# Reshaping a nanobody against a Flavobacterium protein

The starting design is a 121-residue nanobody that sits against strands and loops of its target, a T9SS type A sorting domain-containing protein from Flavobacterium. All structures and binding effects here are computed, not measured.

Target sequence, possibly a single domain: MNRTQVNTNFYTIYPNPSNNIVNIDLKDQENQPEKRATITGELFDMMGQSKSKVEISNNKATFSVRGLNKGIYVLKIHINDKVESHQIAVE

Starting nanobody: QVQLQESGGGLVQPGGSLRLSCAASGRTSNIVTTSWFRQAPGKEREFVAVAYLSAGYTFYADSVQGRFTVSRDDAKNTVYLQMNSLKPEDTAVYYCAIIRRGRNGDFEFYWGQGTQVTVSS

Predicted starting complex, target first:
Amino acid sequence: MNRTQVNTNFYTIYPNPSNNIVNIDLKDQENQPEKRATITGELFDMMGQSKSKVEISNNKATFSVRGLNKGIYVLKIHINDKVESHQIAVE
Amino acid sequence: QVQLQESGGGLVQPGGSLRLSCAASGRTSNIVTTSWFRQAPGKEREFVAVAYLSAGYTFYADSVQGRFTVSRDDAKNTVYLQMNSLKPEDTAVYYCAIIRRGRNGDFEFYWGQGTQVTVSS
Repeated sequence: MNRTQVNTNFYTIYPNPSNNIVNIDLKDQENQPEKRATITGELFDMMGQSKSKVEISNNKATFSVRGLNKGIYVLKIHINDKVESHQIAVE
Repeated sequence: QVQLQESGGGLVQPGGSLRLSCAASGRTSNIVTTSWFRQAPGKEREFVAVAYLSAGYTFYADSVQGRFTVSRDDAKNTVYLQMNSLKPEDTAVYYCAIIRRGRNGDFEFYWGQGTQVTVSS
């Protein structure tokens, strides 16, 4: 087993940019987080304020960016004690 | 650690122009995004413009679209905000901010100290 892949992203995030709904999906069926992991996503603005929080079940989730100010956000996906981060543009 | 220094602010008449600079120094590798924000007295800091470094893609707040332009000089690690057709409501402290990819793929945020822009007749 190759241990150098600890920081490899498991999820793909789309659409990006978005003006409505953002999807979180498994990027590669053969590269999954631990089956029993607690996985949550949280969207932060550039000031560090949390704007949305979602539970990722069966390697899928959706959340809305409607009503958020246009700009750049960071989605942090917590997989137990690890974090996977994505930039999301809201238009 | 990254240090950001804004410059180019000042006093200008309505309809005038200014160019702001944001010079980055220190650990400037892996910067993925440079942004401009502004804050007027008594108001929340608001988004102005962003440049995605890897894609050459820019994106602007509606209030400045068509008047402000972001550009880059990679050799100088400097991002510019050209502000044209300035209005009194553009009066604010302007901040440069970056997103840098850190260890483990997480993102680090850095902010400059700000530069004052005053648009007044």

Numbering runs sequentially along each chain, not by an antibody scheme. The nanobody's framework residues F37 and W111 join I99 and F109 of CDR3 around target M46. Also in CDR3, F107 lies across target V74, S85, H86 and Q87, while D106 hydrogen-bonds to S85.

CDR2 covers target I72, A89 and their neighbours. T33 in CDR1 hydrogen-bonds to target Q87, and framework D62 forms a salt bridge with target K70. Each round is compared with the baseline, the best design so far.

## Round 1: D106R

Would D106R strengthen the nanobody's grip on the target?

Prediction: No, it weakens the grip greatly. The original aspartate hydrogen-bonds to target S85, whereas the arginine variant cannot be placed reliably. A long, positive side chain may be unwelcome near target K76. Aspartate stays.

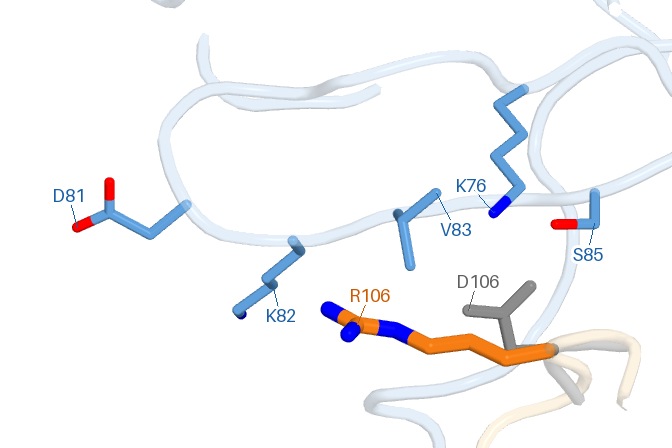
D106R is overlaid on the earlier pose near target K76, V83 and S85, with the old side chain gray, the new one orange and target residues blue. Throughout, dashed lines are the polar contacts of just the one model drawn; the text counts only contacts that most of the models share.

## Round 2: F59M

Relative to the baseline, is F59M expected to bind more tightly or more loosely?

Prediction: More tightly. In CDR2, phenylalanine rests against target K70, G71, V90 and E91, and methionine keeps all but V90. Elsewhere, nanobody G105 gains a backbone hydrogen bond to target S85. A flexible side chain may follow this surface better than a rigid ring. F59M joins the baseline.

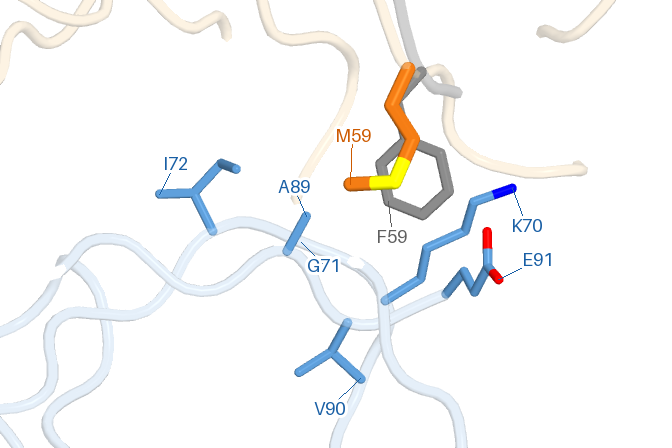
F59M is shown beside target K70, G71, V90 and E91.

## Round 3: I99F

True or false: with I99F, predicted binding falls below the baseline.

Prediction: True, and by a wide margin. This CDR3 side chain trades its contact with target M46 for one with Q87, and nanobody D106 loses touch with target V83. The ring probably fits poorly where isoleucine nestles against methionine. The replacement is dropped.

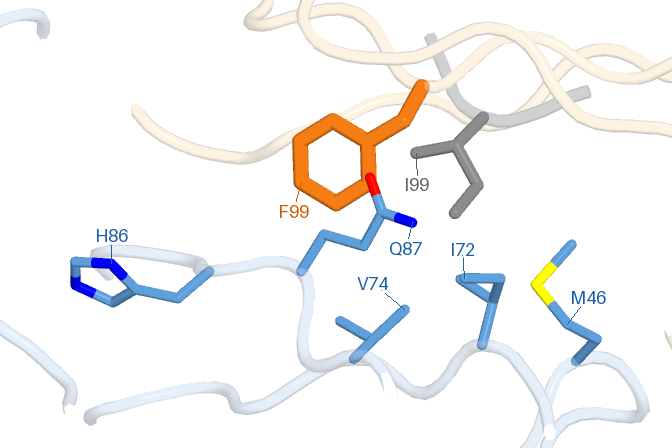
I99F appears with target M46, V74 and Q87.

## Round 4: V32T+Y52F

Is V32T+Y52F favourable or unfavourable for modelled binding?

Prediction: Neither; it looks neutral. In CDR1, threonine turns valine's packing against target Q87 into a hydrogen bond. In CDR2, F52 keeps target I72 and A89 but loses Q87. The nanobody's G105 also loses its bond to target S85, and D106 its contact with V83. Gains and losses may cancel, and neither replacement is kept.

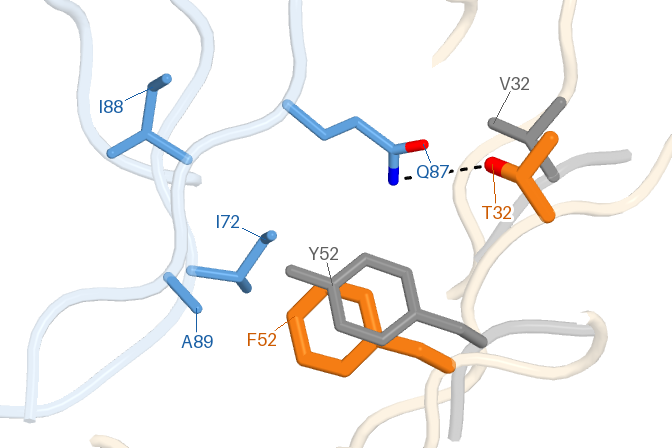
V32T and Y52F are drawn near target I72, Q87 and A89.

## Round 5: F107N

Is the F107N variant expected to be a stronger binder?

Prediction: No, a much weaker one. Phenylalanine spans target V74, S85, H86 and Q87, while asparagine only touches V74 and hydrogen-bonds to Q87. That bond apparently cannot make up for a broad ring lying across the strands, so F107 remains.

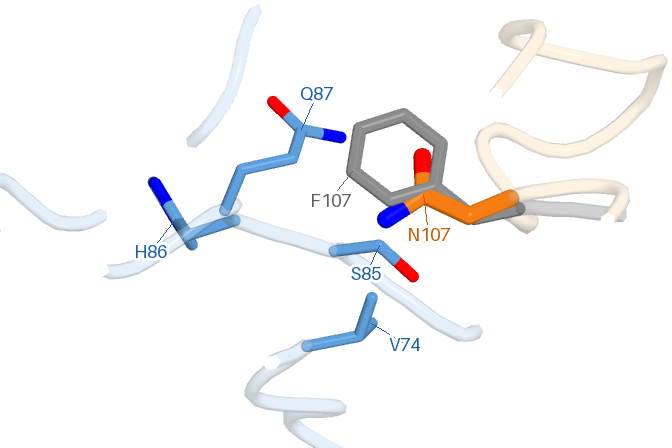
F107N faces target V74, S85, H86 and Q87.

## Round 6: D106E

Would D106E tighten the modelled grip?

Prediction: No, binding stays roughly where it was. In the current baseline, D106 forms a salt bridge with target K76, packs against K76 and V83, and hydrogen-bonds to S85. Glutamate keeps only V83, and nanobody G105 loses its bond to S85. Such tolerance suggests that negative charge matters more here than the exact contacts. The baseline stands.

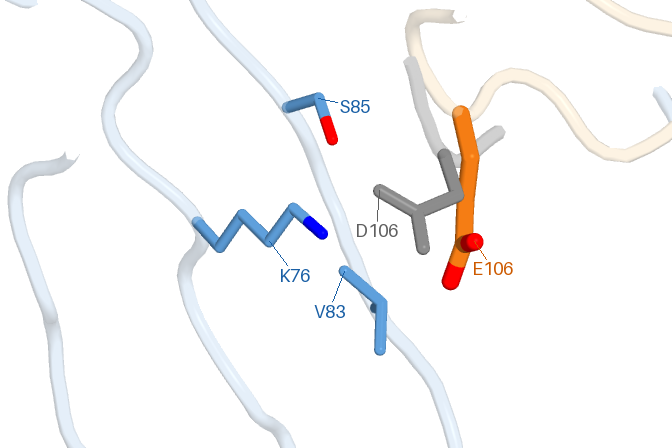
D106E is shown with target K76, V83 and S85.

## Round 7: V50Y

Compared with the baseline, is V50Y a tighter or a looser binder?

Prediction: Looser. Valine in CDR2 touches target I72, and tyrosine reaches both I72 and A89. The contacts alone do not explain the loss, though the large ring may crowd the site. Valine is retained.

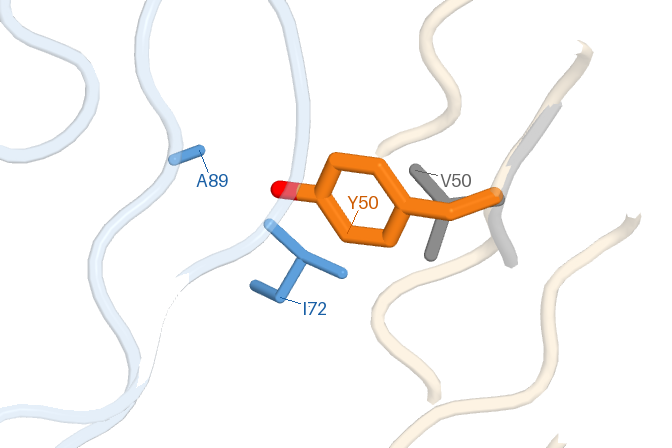
V50Y sits beside target I72 and A89.

## Round 8: D106Q

True or false: D106Q is expected to bind less well than the baseline.

Prediction: True, it binds less well. Like glutamate, glutamine keeps target V83 but gives up K76 and S85, and the bond from nanobody G105 to S85 goes too. The two replacements are similar in size, so the missing negative charge is the likely difference. D106Q is set aside.

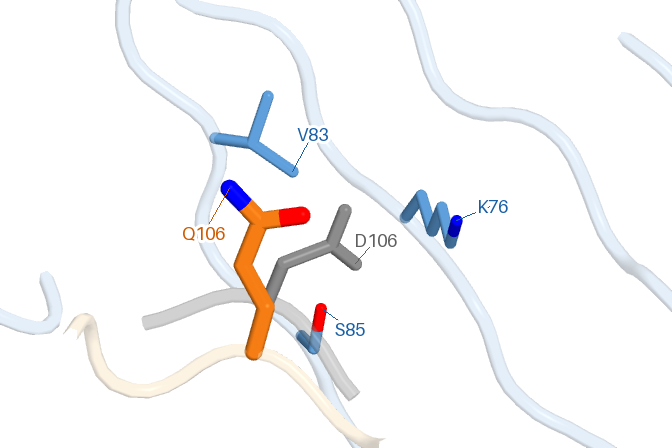
D106Q appears alongside target K76, V83 and S85.

## Round 9: V32W+R101N

Does V32W+R101N help or hurt computed binding?

Prediction: Neither; the pair looks neutral. Tryptophan leans on target Q87 as valine does, and neither residue at CDR3 position 101 makes a lasting target contact. Nanobody D106 and F107 lose target V83 and H86, respectively. The added bulk finds no new partner, and the baseline is unchanged.

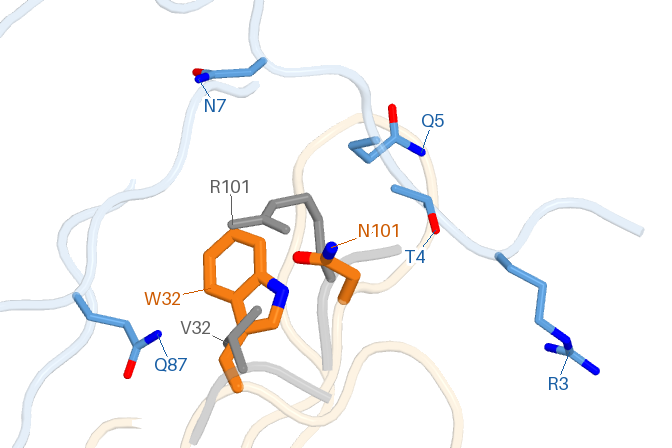
V32W and R101N are shown with target R3, T4, Q5, N7 and Q87.

## Round 10: I99L+D106K

Does I99L+D106K make a stronger binder?

Prediction: No, a far weaker one. In the baseline, I99 touches target M46 and D106 engages K76, V83 and S85. The variant has no dependable pose to compare. Lysine echoes the charge reversal of D106R, but a cost from leucine cannot be excluded. Both are discarded.

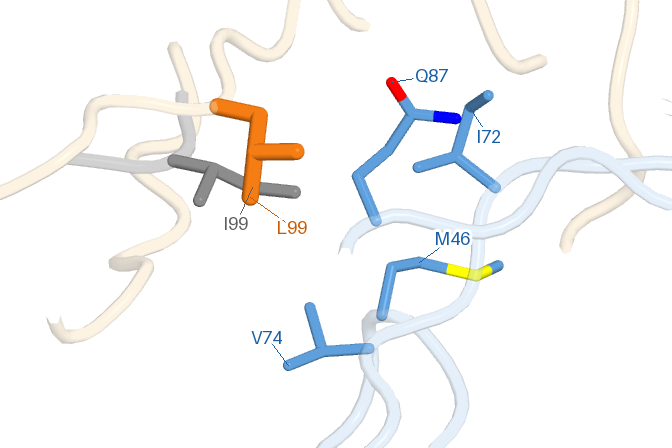
I99L is drawn among target M46, I72, V74 and Q87.

## Round 11: Y57I

Would Y57I give the nanobody a firmer hold?

Prediction: No, the hold weakens. Both side chains reach from CDR2 to target P17, although nanobody D106 loses target V83 in the variant. Aromatic rings often stack well against proline, which may be what isoleucine lacks. The replacement is not kept.

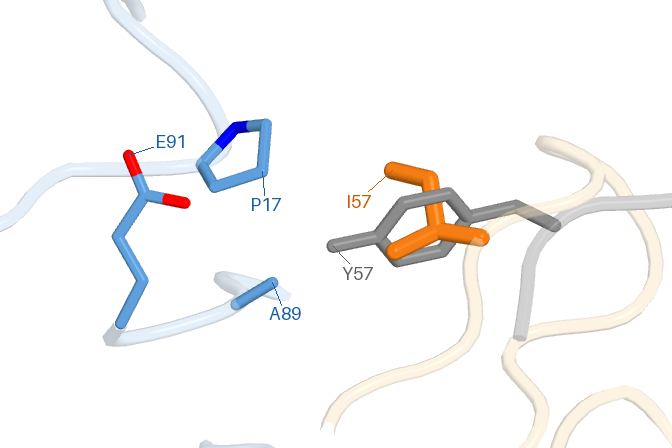
Y57I lies near target P17, A89 and E91.

## Round 12: G105D

Against the baseline, is G105D predicted to be tighter or looser?

Prediction: Neither; affinity is about the same. Glycine and aspartate both make the backbone hydrogen bond from CDR3 to target S85. That bond needs no particular side chain, which may explain the tolerance. Glycine stays.

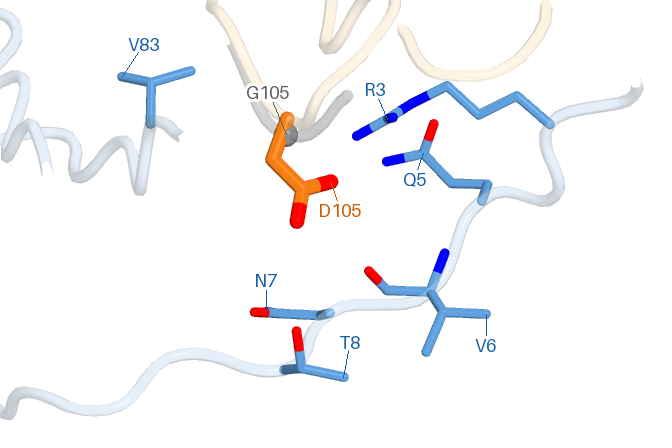
G105D appears near target Q5, V6, N7 and V83.

## Round 13: M59W+D106R

True or false: with M59W+D106R, the nanobody no longer binds as well as the baseline.

Prediction: True, it binds far less well. Baseline M59 touches target K70, G71 and E91, and D106 pairs with target K76, but the variant's placement is too uncertain to read contacts from. D106R alone was very costly in round 1 and could account for this, leaving tryptophan's effect unknown. Neither is adopted.

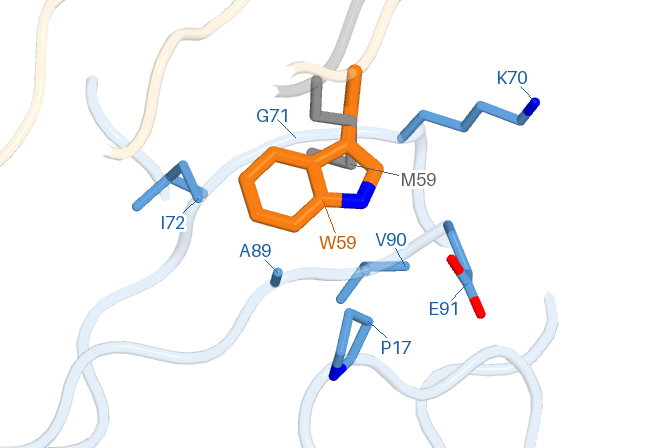
M59W is shown with target K70, G71, A89 and E91.

## Round 14: R101I+F109Y

Is R101I+F109Y favourable or unfavourable for predicted binding?

Prediction: Strongly unfavourable. Position 101 has no stable target contact before or after, and both rings at 109 touch target M46 and V74, so the contacts offer no explanation. Tyrosine's hydroxyl may sit badly on this nonpolar patch, but the two effects cannot be separated. The baseline holds.

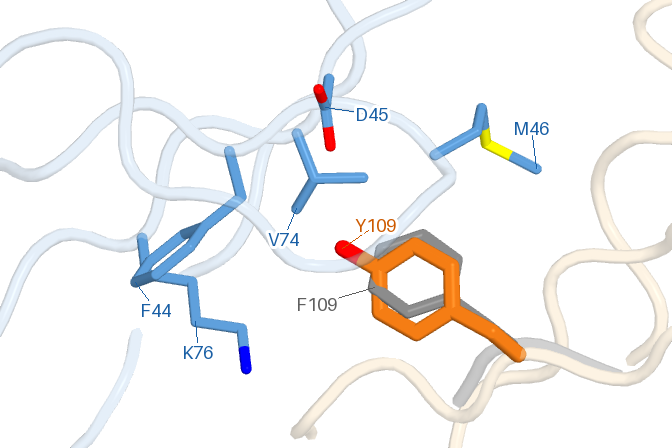
F109Y is drawn beside target D45, M46 and V74.

## Round 15: I98L+F107Y

Is I98L+F107Y modelled as a stronger binder?

Prediction: No, it is weaker. In CDR3, I98 only grazes target M46, and leucine makes no consistent contact. Y107 covers target V74, S85, H86 and Q87 just as phenylalanine does. Either the lost touch or the added hydroxyl could be responsible, and the pair is dropped.

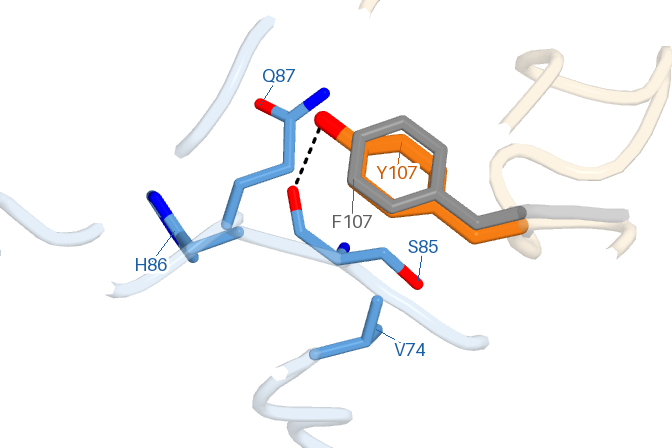
F107Y appears against target V74, S85, H86 and Q87.

## Round 16: Y52F+Y57F

Would Y52F+Y57F strengthen the computed grip?

Prediction: Yes, it strengthens binding. F52 keeps target I72 and Q87 but releases A89. F57 keeps target P17 and picks up A89, which nanobody M59 now touches too. Removing the hydroxyls may let CDR2 settle more comfortably on this largely nonpolar surface. The credit belongs to the pair, and both enter the baseline.

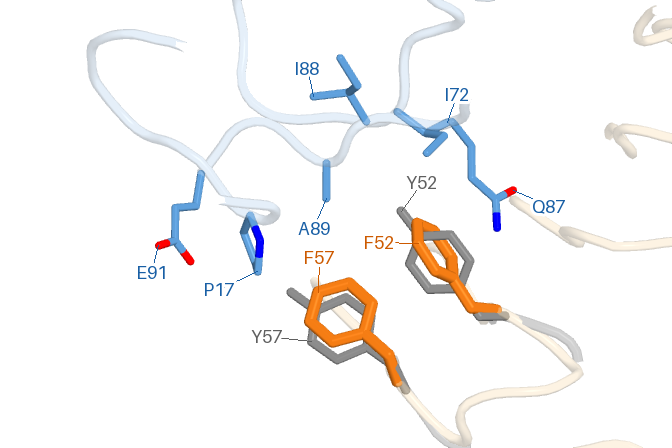
Y52F and Y57F are shown with target P17, I72, Q87 and A89.

## Round 17: F109L

Relative to this baseline, is F109L a tighter or a looser binder?

Prediction: Tighter. Phenylalanine contacts target M46 and V74, while leucine contacts only M46. A lost contact does not explain a gain, but a smaller, still nonpolar side chain may fit more easily beside the methionine. F109L is carried forward.

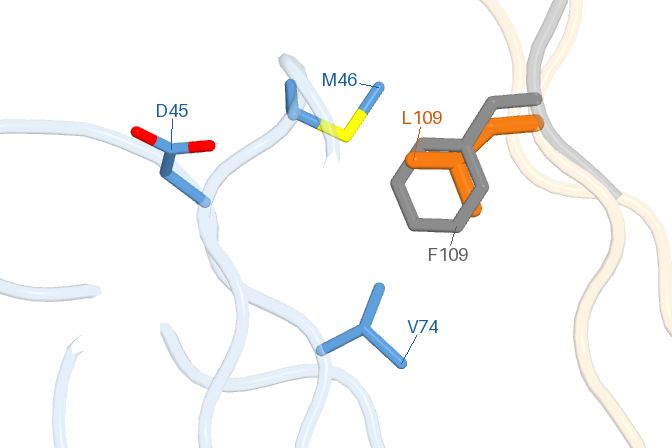
F109L sits near target D45, M46 and V74.

## Round 18: F107Y

True or false: F107Y on its own lowers predicted binding.

Prediction: True, it binds less well. Tyrosine preserves the packing against target V74, S85, H86 and Q87 and the backbone hydrogen bond to S85, and even adds a hydrogen bond to Q87. Stripping water from the hydroxyl may cost more than that bond returns, which would also fit round 15. Phenylalanine stays.

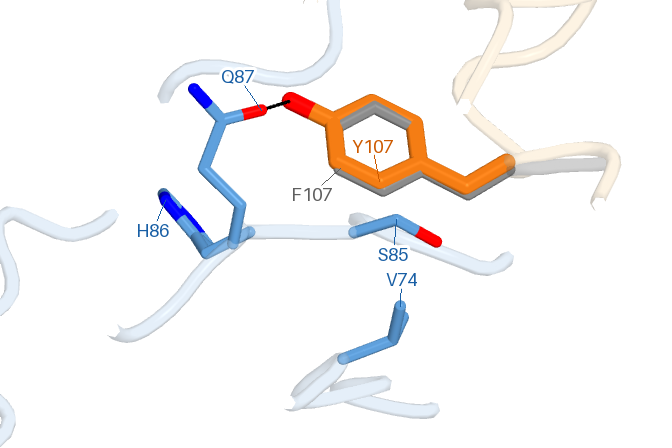
F107Y is drawn with target V74, S85, H86 and Q87.

## The resulting design

The best design overall carries Y52F+Y57F+F59M+F109L. It is predicted to bind far better than the start, and its interface is modelled with confidence.

Final nanobody: QVQLQESGGGLVQPGGSLRLSCAASGRTSNIVTTSWFRQAPGKEREFVAVAFLSAGFTMYADSVQGRFTVSRDDAKNTVYLQMNSLKPEDTAVYYCAIIRRGRNGDFELYWGQGTQVTVSS

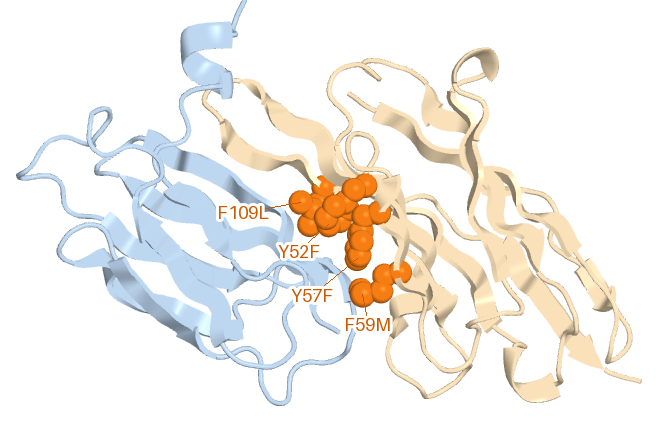
The whole complex shows the target in pale blue and the nanobody in pale orange, with Y52F, Y57F, F59M and F109L as orange spheres.

## What this target wants

The predictions favour nonpolar side chains of well-matched size. Around target M46, that means nanobody I99 and L109, alongside the unvaried F37 and W111. On the surface formed by target P17, I72 and A89, they favour a small V50, phenylalanines together at 52 and 57, and a flexible M59. Across target V74 and S85 to Q87, nanobody position 107 does best with phenylalanine.

Near target K76, the predictions favour a negative residue at nanobody position 106, either aspartate or glutamate. The final model also retains polar links from nanobody T33 to target Q87, and from Y60 and D62 to target K70, though these positions were never varied.

The changes to avoid, as modelled, are removing or reversing the charge at 106, putting bulky rings at 50 or 99, swapping the ring at 57 for isoleucine, and adding polar groups at 107, even when they make a new hydrogen bond.